Mutating a minibinder against a DUF481 domain-containing protein

The target is a DUF481 domain-containing protein from a Marinimicrobia bacterium.

Target sequence: MNLPFRVVLVLLSTNIYSQSIQNSFLTEANRSNYIKRGSLLSTSDIVQEIQSNKKVIVSYKVMNFDRDLLFAPVIAAKIKISWNLSFVGRTSAYNSQERSVQSYGWGLTFKPGKQLGNSPWNFSFNSGTYRSYQKVTSSSVTTSIYRSINISKIKCIIGYSASEIKASDYSQSGFEKKHSLKETISLLSIGTMLSYKSINVVPKLSFGSNLSISSVELQRQF

Starting binder sequence: MSKMSLESLLFYYRILQAMKKEVKKMLEDDPDDEEAKTVLKGLEAMEKIVKIMLAEHLEEEAKQ

Predicted starting complex, target first:
Amino acid sequence: MNLPFRVVLVLLSTNIYSQSIQNSFLTEANRSNYIKRGSLLSTSDIVQEIQSNKKVIVSYKVMNFDRDLLFAPVIAAKIKISWNLSFVGRTSAYNSQERSVQSYGWGLTFKPGKQLGNSPWNFSFNSGTYRSYQKVTSSSVTTSIYRSINISKIKCIIGYSASEIKASDYSQSGFEKKHSLKETISLLSIGTMLSYKSINVVPKLSFGSNLSISSVELQRQF
Amino acid sequence: MSKMSLESLLFYYRILQAMKKEVKKMLEDDPDDEEAKTVLKGLEAMEKIVKIMLAEHLEEEAKQ
């Protein structure tokens, strides 16, 4: 078995296991966190640059938002538009105990500098939509800056993102007015970009004032 | 402020260990696989970060 297959099996097992035993229940406190986490899922980015001789990155990511133990899956693709501009599309859907979760999003990534320059910087704009069981909907925008750094032969990433979330929550029964939320979340991220042949593995941690995210992403470029 | 819970840290640590184990198996089959060696070092770096976070978690509980 090669590296991509073995790592995929690990990530799929983690996702299946978390969905079968960590089915969340909704309380007032859990609802606010659930909305924030789903919204951030819908704007998650592919930080890796598309290599000069490639046009597309396809990725599979699992994301864990602290205390839920839910490793939510995200499938995404990044497509090169020009030497400094790429388009990202993403989707996530899963079903757990009478609740469906659906999200999708898109984004643009920009590499600053000159066409033949090797800028370590990456800027991105990502927009997304999240919906859970017809009771929660959100739209969100995330702007990010990432920098790659080589430390002892290991390619590392450090990043900052700011997200603006607008959500509506109708999960309380009755005909009452919807509960609207508007929040801004800032995250500091660290991770490594590990390459094996045409496959990348990207473990990453992100930290904010009131939440933390852990993730592992598998990528292949074409 | 907000920190990953002990349970989430342990789950993420276990994921990193599972990936390290699979890479080590690849290195048993081909000890000269330089790409696999680099992947292993990267996973070890992330594991060290998680271990530091686990240690900080235990210190905060000891201050109670």
């Amino acid at each position: 078995m090669n590296l991509p297959f073995r790592v995929v099996l690990v990530l799929l097992s983690t996702n299946i296991y978390s969905q079968s035993i960590q089915n969340s229940f909704l309380t007032e406190a859990n609802r606010s966190n659930y909305i924030k986490r789903g919204s951030l899922l819908s704007t998650s980015d592919i930080v890796q640059e598309i290599q000069s001789n490639k046009k597309v990155i396809v990725s599979y990511k699992v994301m864990n938002f602290d205390r839920d133990l839910l490793f939510a899956p995200v499938i995404a693709a990044k497509i090169k538009i020009s030497w400094n501009l790429s388009f990202v599309g993403r989707t996530s859907a899963y079903n757990s105990q009478e609740r469906s979760v659906q999200s999708y999003g898109w984004g643009l990534t920009f590499k600053p500098g000159k066409q033949l320059g090797n800028s370590p910087w990456n800027f991105s704009f990502n927009s997304g939509t999240y919906r859970s069981y017809q009771k929660v909907t959100s739209s969100s925008v995330t702007t990010s800056i990432y920098r790659s750094i080589n430390i002892s032969k290991i390619k590392c990433i450090i990043g900052y993102s700011a997200s603006e979330i607008k959500a509506s929550d109708y999960s309380q029964s009755g005909f009452e007015k919807k509960h609207s939320l508007k929040e801004t979340i800032s995250l500091l991220s660290i991770g490594t970009m590990l390459s094996y042949k045409s496959i990348n593995v990207v473990p990453k941690l992100s930290f904010g004032s009131n939440l933390s995210i852990s993730s592992v992403e598998l990528q292949r470029q074409f | 402020m907000s920190k990953m819970s002990l349970e989430s840290l342990l789950f993420y640590y276990r994921i990193l260990q599972a990936m390290k184990k699979e890479v080590k198996k690849m290195l048993e089959d081909d000890p000269d696989d330089e790409e696999a060696k680099t992947v292993l070092k990267g996973l070890e770096a992330m594991e060290k970060i998680v271990k530091i976070m686990l240690a900080e978690h235990l210190e905060e509980e000891a201050k109670q």

Every structure and effect described here comes from computational prediction, not from measurement.

1. With V39F, predicted affinity increases. Val39, in the binder's second helix, reaches only the target's Leu194. Phenylalanine keeps that contact and extends to target residues Leu3, Ser195, Tyr196 and Val201, so the ring probably fills a largely hydrophobic space that valine leaves open. Elsewhere, binder Ser8 gains a hydrogen bond to target Asn64. This mutant becomes the best design so far.

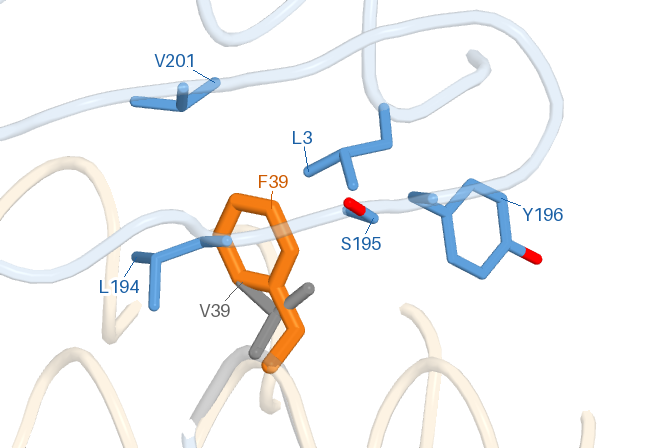
V39F with target Leu3, Leu194, Ser195, Tyr196 and Val201, showing the old side chain in gray, the new one in orange and target residues in blue. In every panel, a dashed line is a polar contact in that particular model; a bond that most other predictions lack is treated as absent in the text.

2. E35D is predicted to impair binding. Glu35, also in the second helix, lies against target Tyr196 and hydrogen bonds to the backbone of target Lys197. Aspartate keeps the charge and the tyrosine contact but loses the bond, presumably because it is one methylene shorter. Glu35 stays.

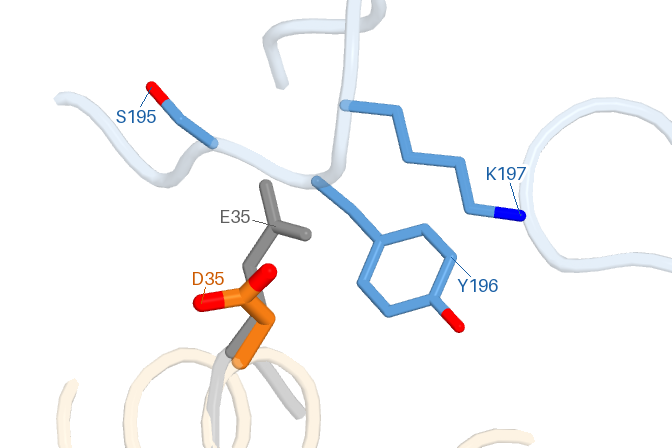
E35D with target Ser195, Tyr196 and Lys197.

3. L16N leaves predicted affinity about the same. Leu16, in the binder's first helix, only grazes target Pro203, and asparagine finds no lasting partner. Some distant contacts shift, with binder Ser5 and Ser8 gaining hydrogen bonds to target Ser212 and binder Phe11 losing touch with target Phe71. The changes bring no net benefit, and the mutation is not kept.

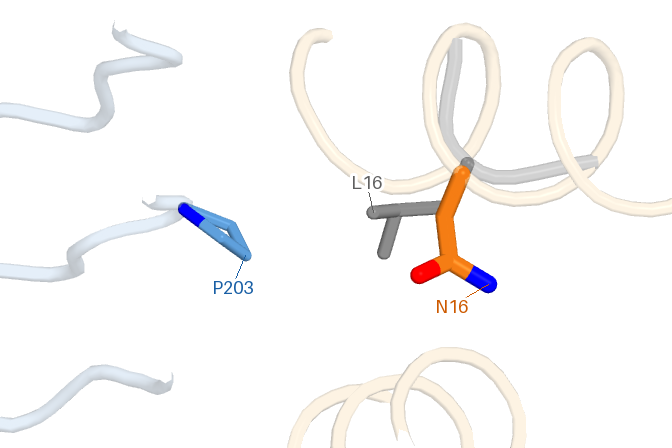
L16N with target Pro203.

4. The K41I mutant ranks about level with the best design so far. Lysine and isoleucine both rest against target Ile154 from this second-helix position. The carbon chain of lysine may already supply what the contact needs, and Lys41 is retained.

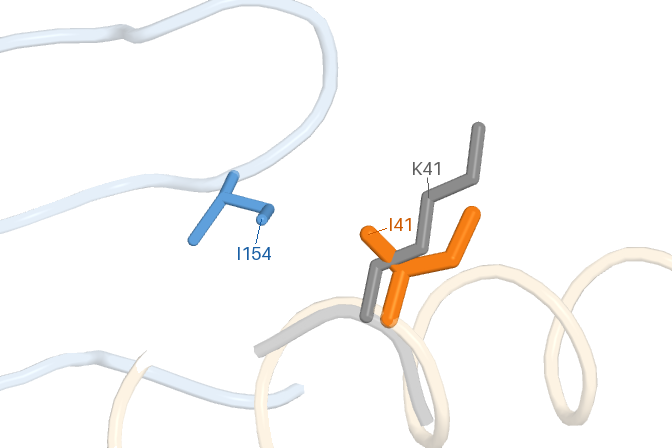
K41I with target Ile154.

5. S8F is predicted to destabilize the complex. Ser8, in the binder's first helix, hydrogen bonds to target Asn64 and to both the side chain and backbone of target Asp66. Phenylalanine touches more of the target, covering Asn64 to Asp66 and Ser212 to Ser214, but cannot make those bonds, and binder Tyr12 loses contact with target Val216. This mostly polar patch seems to suit a small hydroxyl better than a bulky ring, so serine stays.

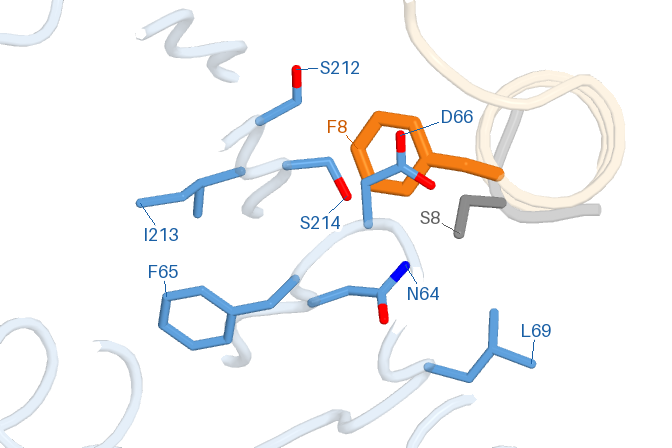
S8F with target residues including Asn64, Asp66, Ser212 and Ser214.

6. Predicted affinity falls sharply with Y12N. From the first helix, Tyr12 lies across target Leu205, Ser214, Ser215 and Val216 and hydrogen bonds to the backbones of target Lys204 and Ser215. The mutant cannot be placed reliably on the target, so its contacts are unknown. Asparagine likely lacks both the ring surface and the reach that let tyrosine act as an anchor. The mutation is dropped.

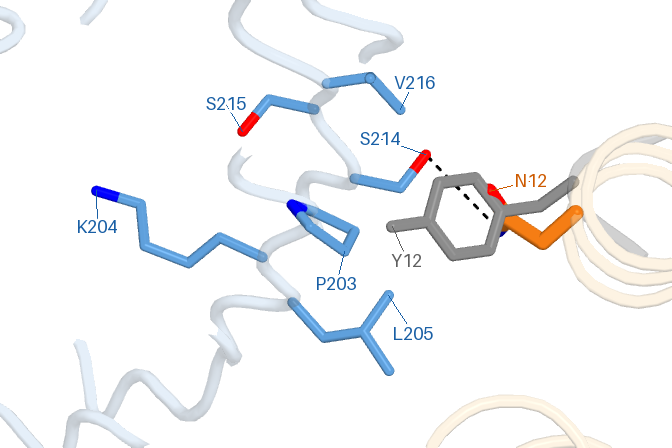
Y12N with target residues including Lys204, Leu205, Ser215 and Val216.

7. The M53W mutant ranks worse. Met53, late in the second helix, contacts target Phe207, and tryptophan adds target Leu205. Away from the site, the binder gains contacts with target Tyr196 and Lys197 and loses one with Lys153. These shifts do not clearly explain the result, though the rigid indole may be too bulky here. Methionine is kept.

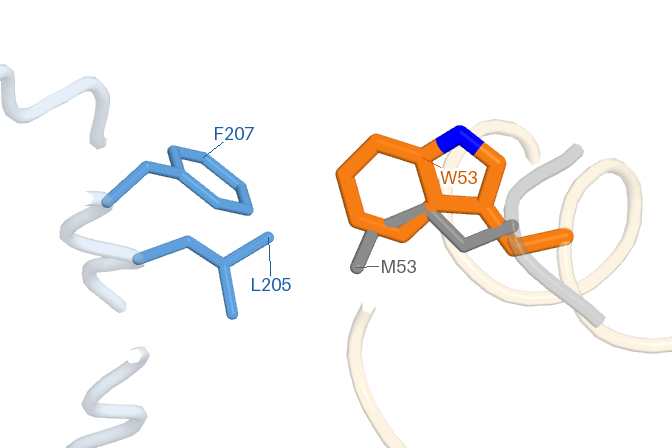
M53W with target Leu205 and Phe207.

8. M46L is predicted to impair binding severely. Met46, in the middle of the second helix, sits against target Gly191, Thr192, Pro203 and Leu205. With leucine, no trustworthy model of the complex emerges. Both residues are hydrophobic, so shape is the likelier cause: the shorter, forked leucine may be unable to extend across this stretch of the target's strands. It is not carried forward.

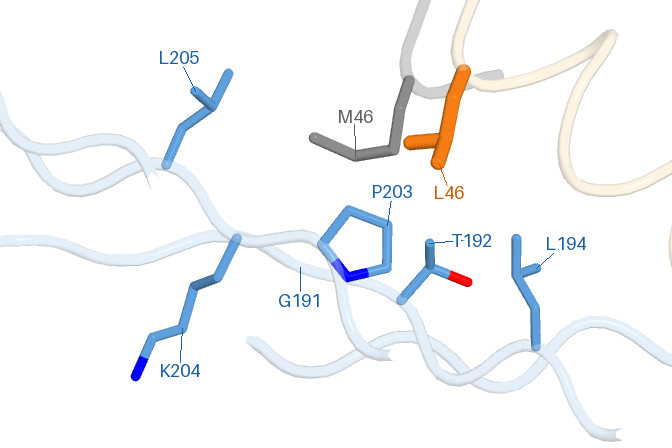
M46L with target residues including Gly191, Thr192, Pro203 and Leu205.

9. With L43V, predicted affinity decreases. Leu43, in the second helix, is in firm contact with target Leu194, which the shorter valine hardly reaches. The weakened hydrophobic contact is the probable cost, and valine also tends to suit helices less well. Leu43 remains.

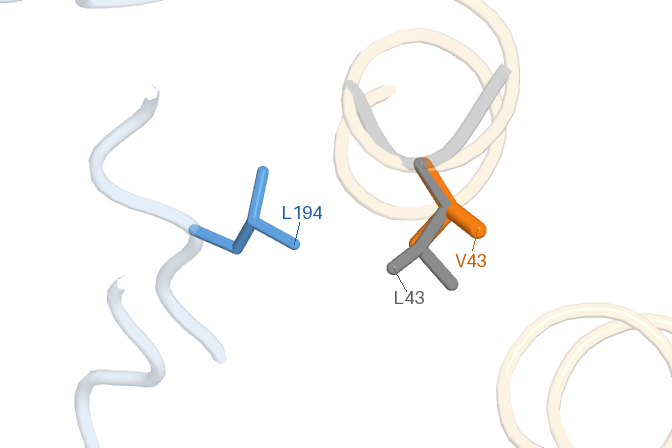
L43V with target Leu194.

10. E35T ranks far worse than the best design so far. The mutant's position on the target is too uncertain to read contacts from. Threonine, like aspartate, is probably too short for the hydrogen bond that binder Glu35 makes to the backbone of target Lys197. It also removes the charge and branches next to the helix backbone, which might explain the larger drop. Glutamate is retained.

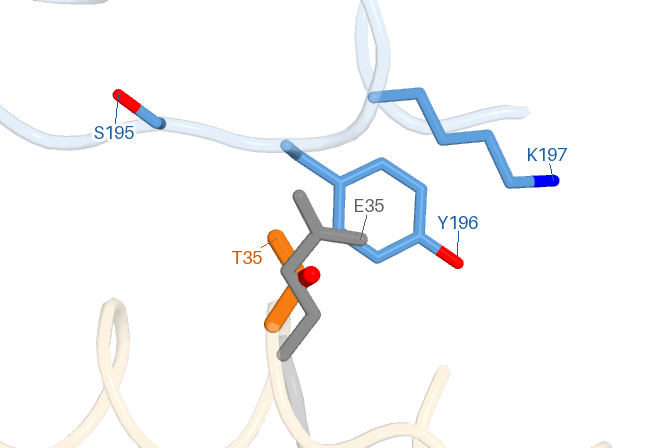
E35T laid onto the earlier design's pose, with target Ser195, Tyr196 and Lys197.

11. F11L is predicted to stabilize the complex. At this first-helix position, leucine contacts target Tyr17 and Phe71, just as phenylalanine does. The gains appear elsewhere: binder Tyr12 now meets target Phe71, while binder Glu35 and Ala36 settle against target Lys197 and Tyr196, respectively. The smaller side chain may let the binder seat more closely. This mutant is the new best design so far.

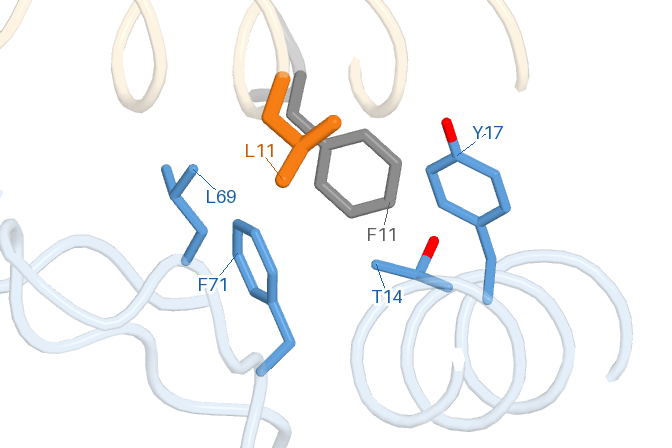
F11L with target Thr14, Tyr17, Leu69 and Phe71.

12. Predicted affinity holds steady with L11M. Methionine keeps the contacts with target Tyr17 and Phe71 and also reaches target Ser18, to no evident advantage. Either non-aromatic hydrophobic side chain seems to serve here, and Leu11 stays.

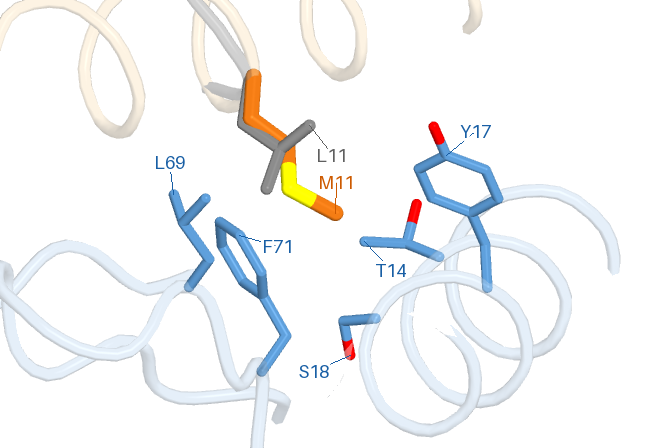
L11M with target residues including Tyr17, Ser18 and Phe71.

13. Predicted affinity rises with M46F. Phenylalanine preserves methionine's contacts with target Gly191, Thr192, Pro203 and Leu205 and adds target Lys204, although binder Thr38 loses touch with target Lys153. Glycine has no side chain, so it plausibly leaves room for a flat ring to lie on the strands. Taken with the leucine result, this suggests that the site needs reach as well as hydrophobicity. The mutant becomes the best design so far.

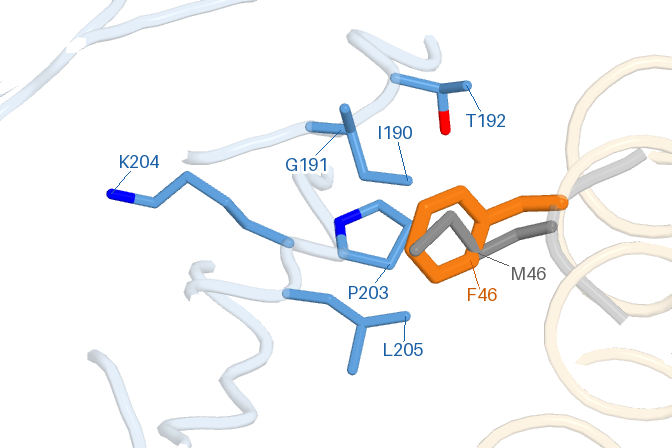
M46F with target residues including Gly191, Thr192, Pro203, Lys204 and Leu205.

14. M1D makes little difference to predicted binding. Met1, at the binder's N-terminus, only brushes target Gly208 and Ser209, and aspartate brushes Ser209 alone. Binder Ser2 loses a hydrogen bond to target Ser212 without apparent cost. The first residue seems peripheral, and the mutation is set aside.

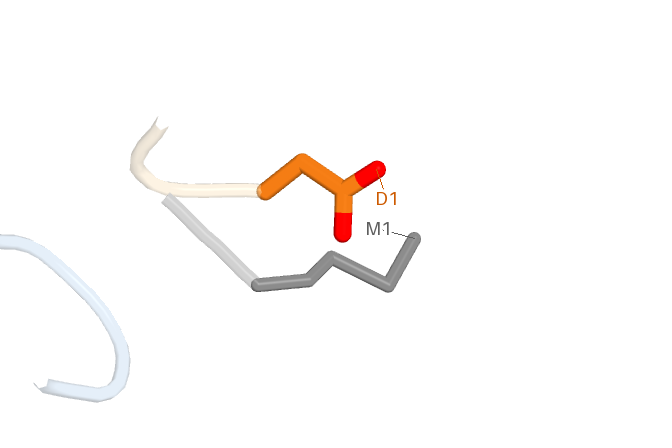
M1D with the old binder laid onto the new pose and no target residue close enough to be drawn.

15. The M26I mutant ranks about the same. Met26, late in the first helix, contacts target Leu3, Arg6 and Tyr196, and isoleucine keeps all but the arginine. Binder Lys25 also comes near the like charge of target Arg6, and binder Met19 and Glu35 lose contact with target Val10 and Lys197. The retained hydrophobic contacts may be what matters most. Met26 is kept.

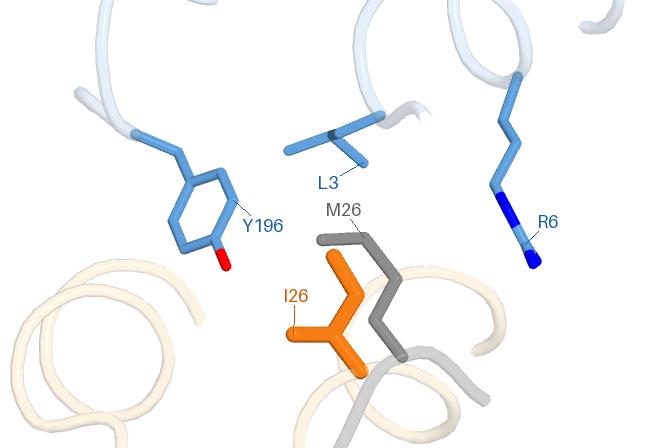
M26I with target Leu3, Arg6 and Tyr196.

16. With V23I, predicted affinity is essentially unchanged. Both side chains only skim target Leu3 from the first helix, so the extra carbon appears to add no useful packing. Binder Ser5 loses its backbone hydrogen bond to target Asp66, and binder Met19 its contact with target Val10, with no clear penalty. Valine stays.

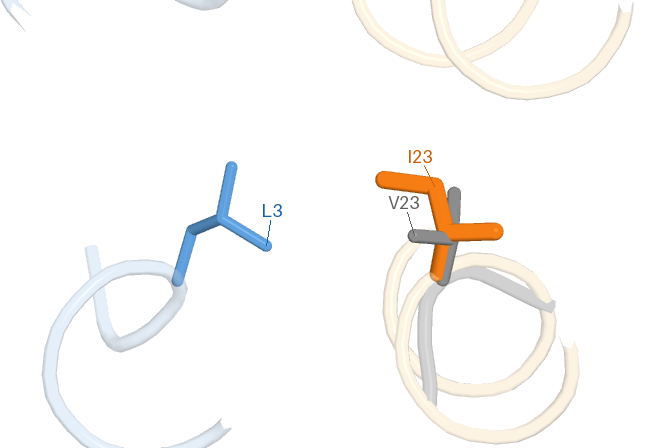
V23I with target Leu3.

17. M53L is predicted neither to improve nor to impair binding. Binder Met53 by now lies against both Leu205 and Phe207 of the target, whereas leucine makes only glancing contact with them. Since loosening these contacts is tolerated and tryptophan ranks worse, the position seems more sensitive to excess bulk than to lost packing. The mutation is not adopted.

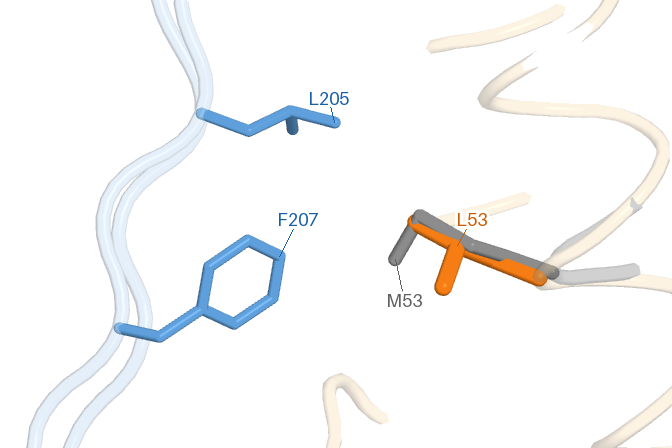
M53L with target Leu205 and Phe207.

The best design overall carries V39F, F11L and M46F. It ranks far better than the starting design, and its interface is predicted with confidence.

Final binder sequence: MSKMSLESLLLYYRILQAMKKEVKKMLEDDPDDEEAKTFLKGLEAFEKIVKIMLAEHLEEEAKQ

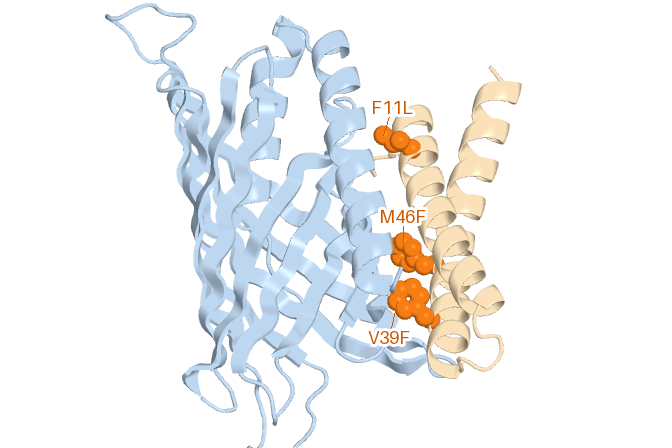
The whole final complex, with the target in pale blue, the binder in pale orange and the side chains that differ from the start as orange spheres.

For this target, the predictions favor a binder whose second helix lays large hydrophobic side chains on the target's strands: Phe39 among target Leu3, Leu194, Tyr196 and Val201, Leu43 against target Leu194, and Phe46 over target Gly191, Pro203 and Leu205. In the first helix, they favor Tyr12, which combines ring packing with hydrogen bonds to the target backbone, and leucine or methionine at position 11 beside target Tyr17 and Phe71. The preferred polar residues are a small serine at binder position 8, bonding to target Asp66, and a glutamate at 35, long enough to reach the backbone of target Lys197.

Binder positions 1, 16, 23, 26 and 41 tolerate the substitutions tried, as does 53 with leucine, but none of these brings a predicted gain. The predictions argue against large rings at 8 and 53 and against shorter side chains at 12, 35, 43 and 46, with the heaviest penalties for asparagine at 12, threonine at 35 and leucine at 46.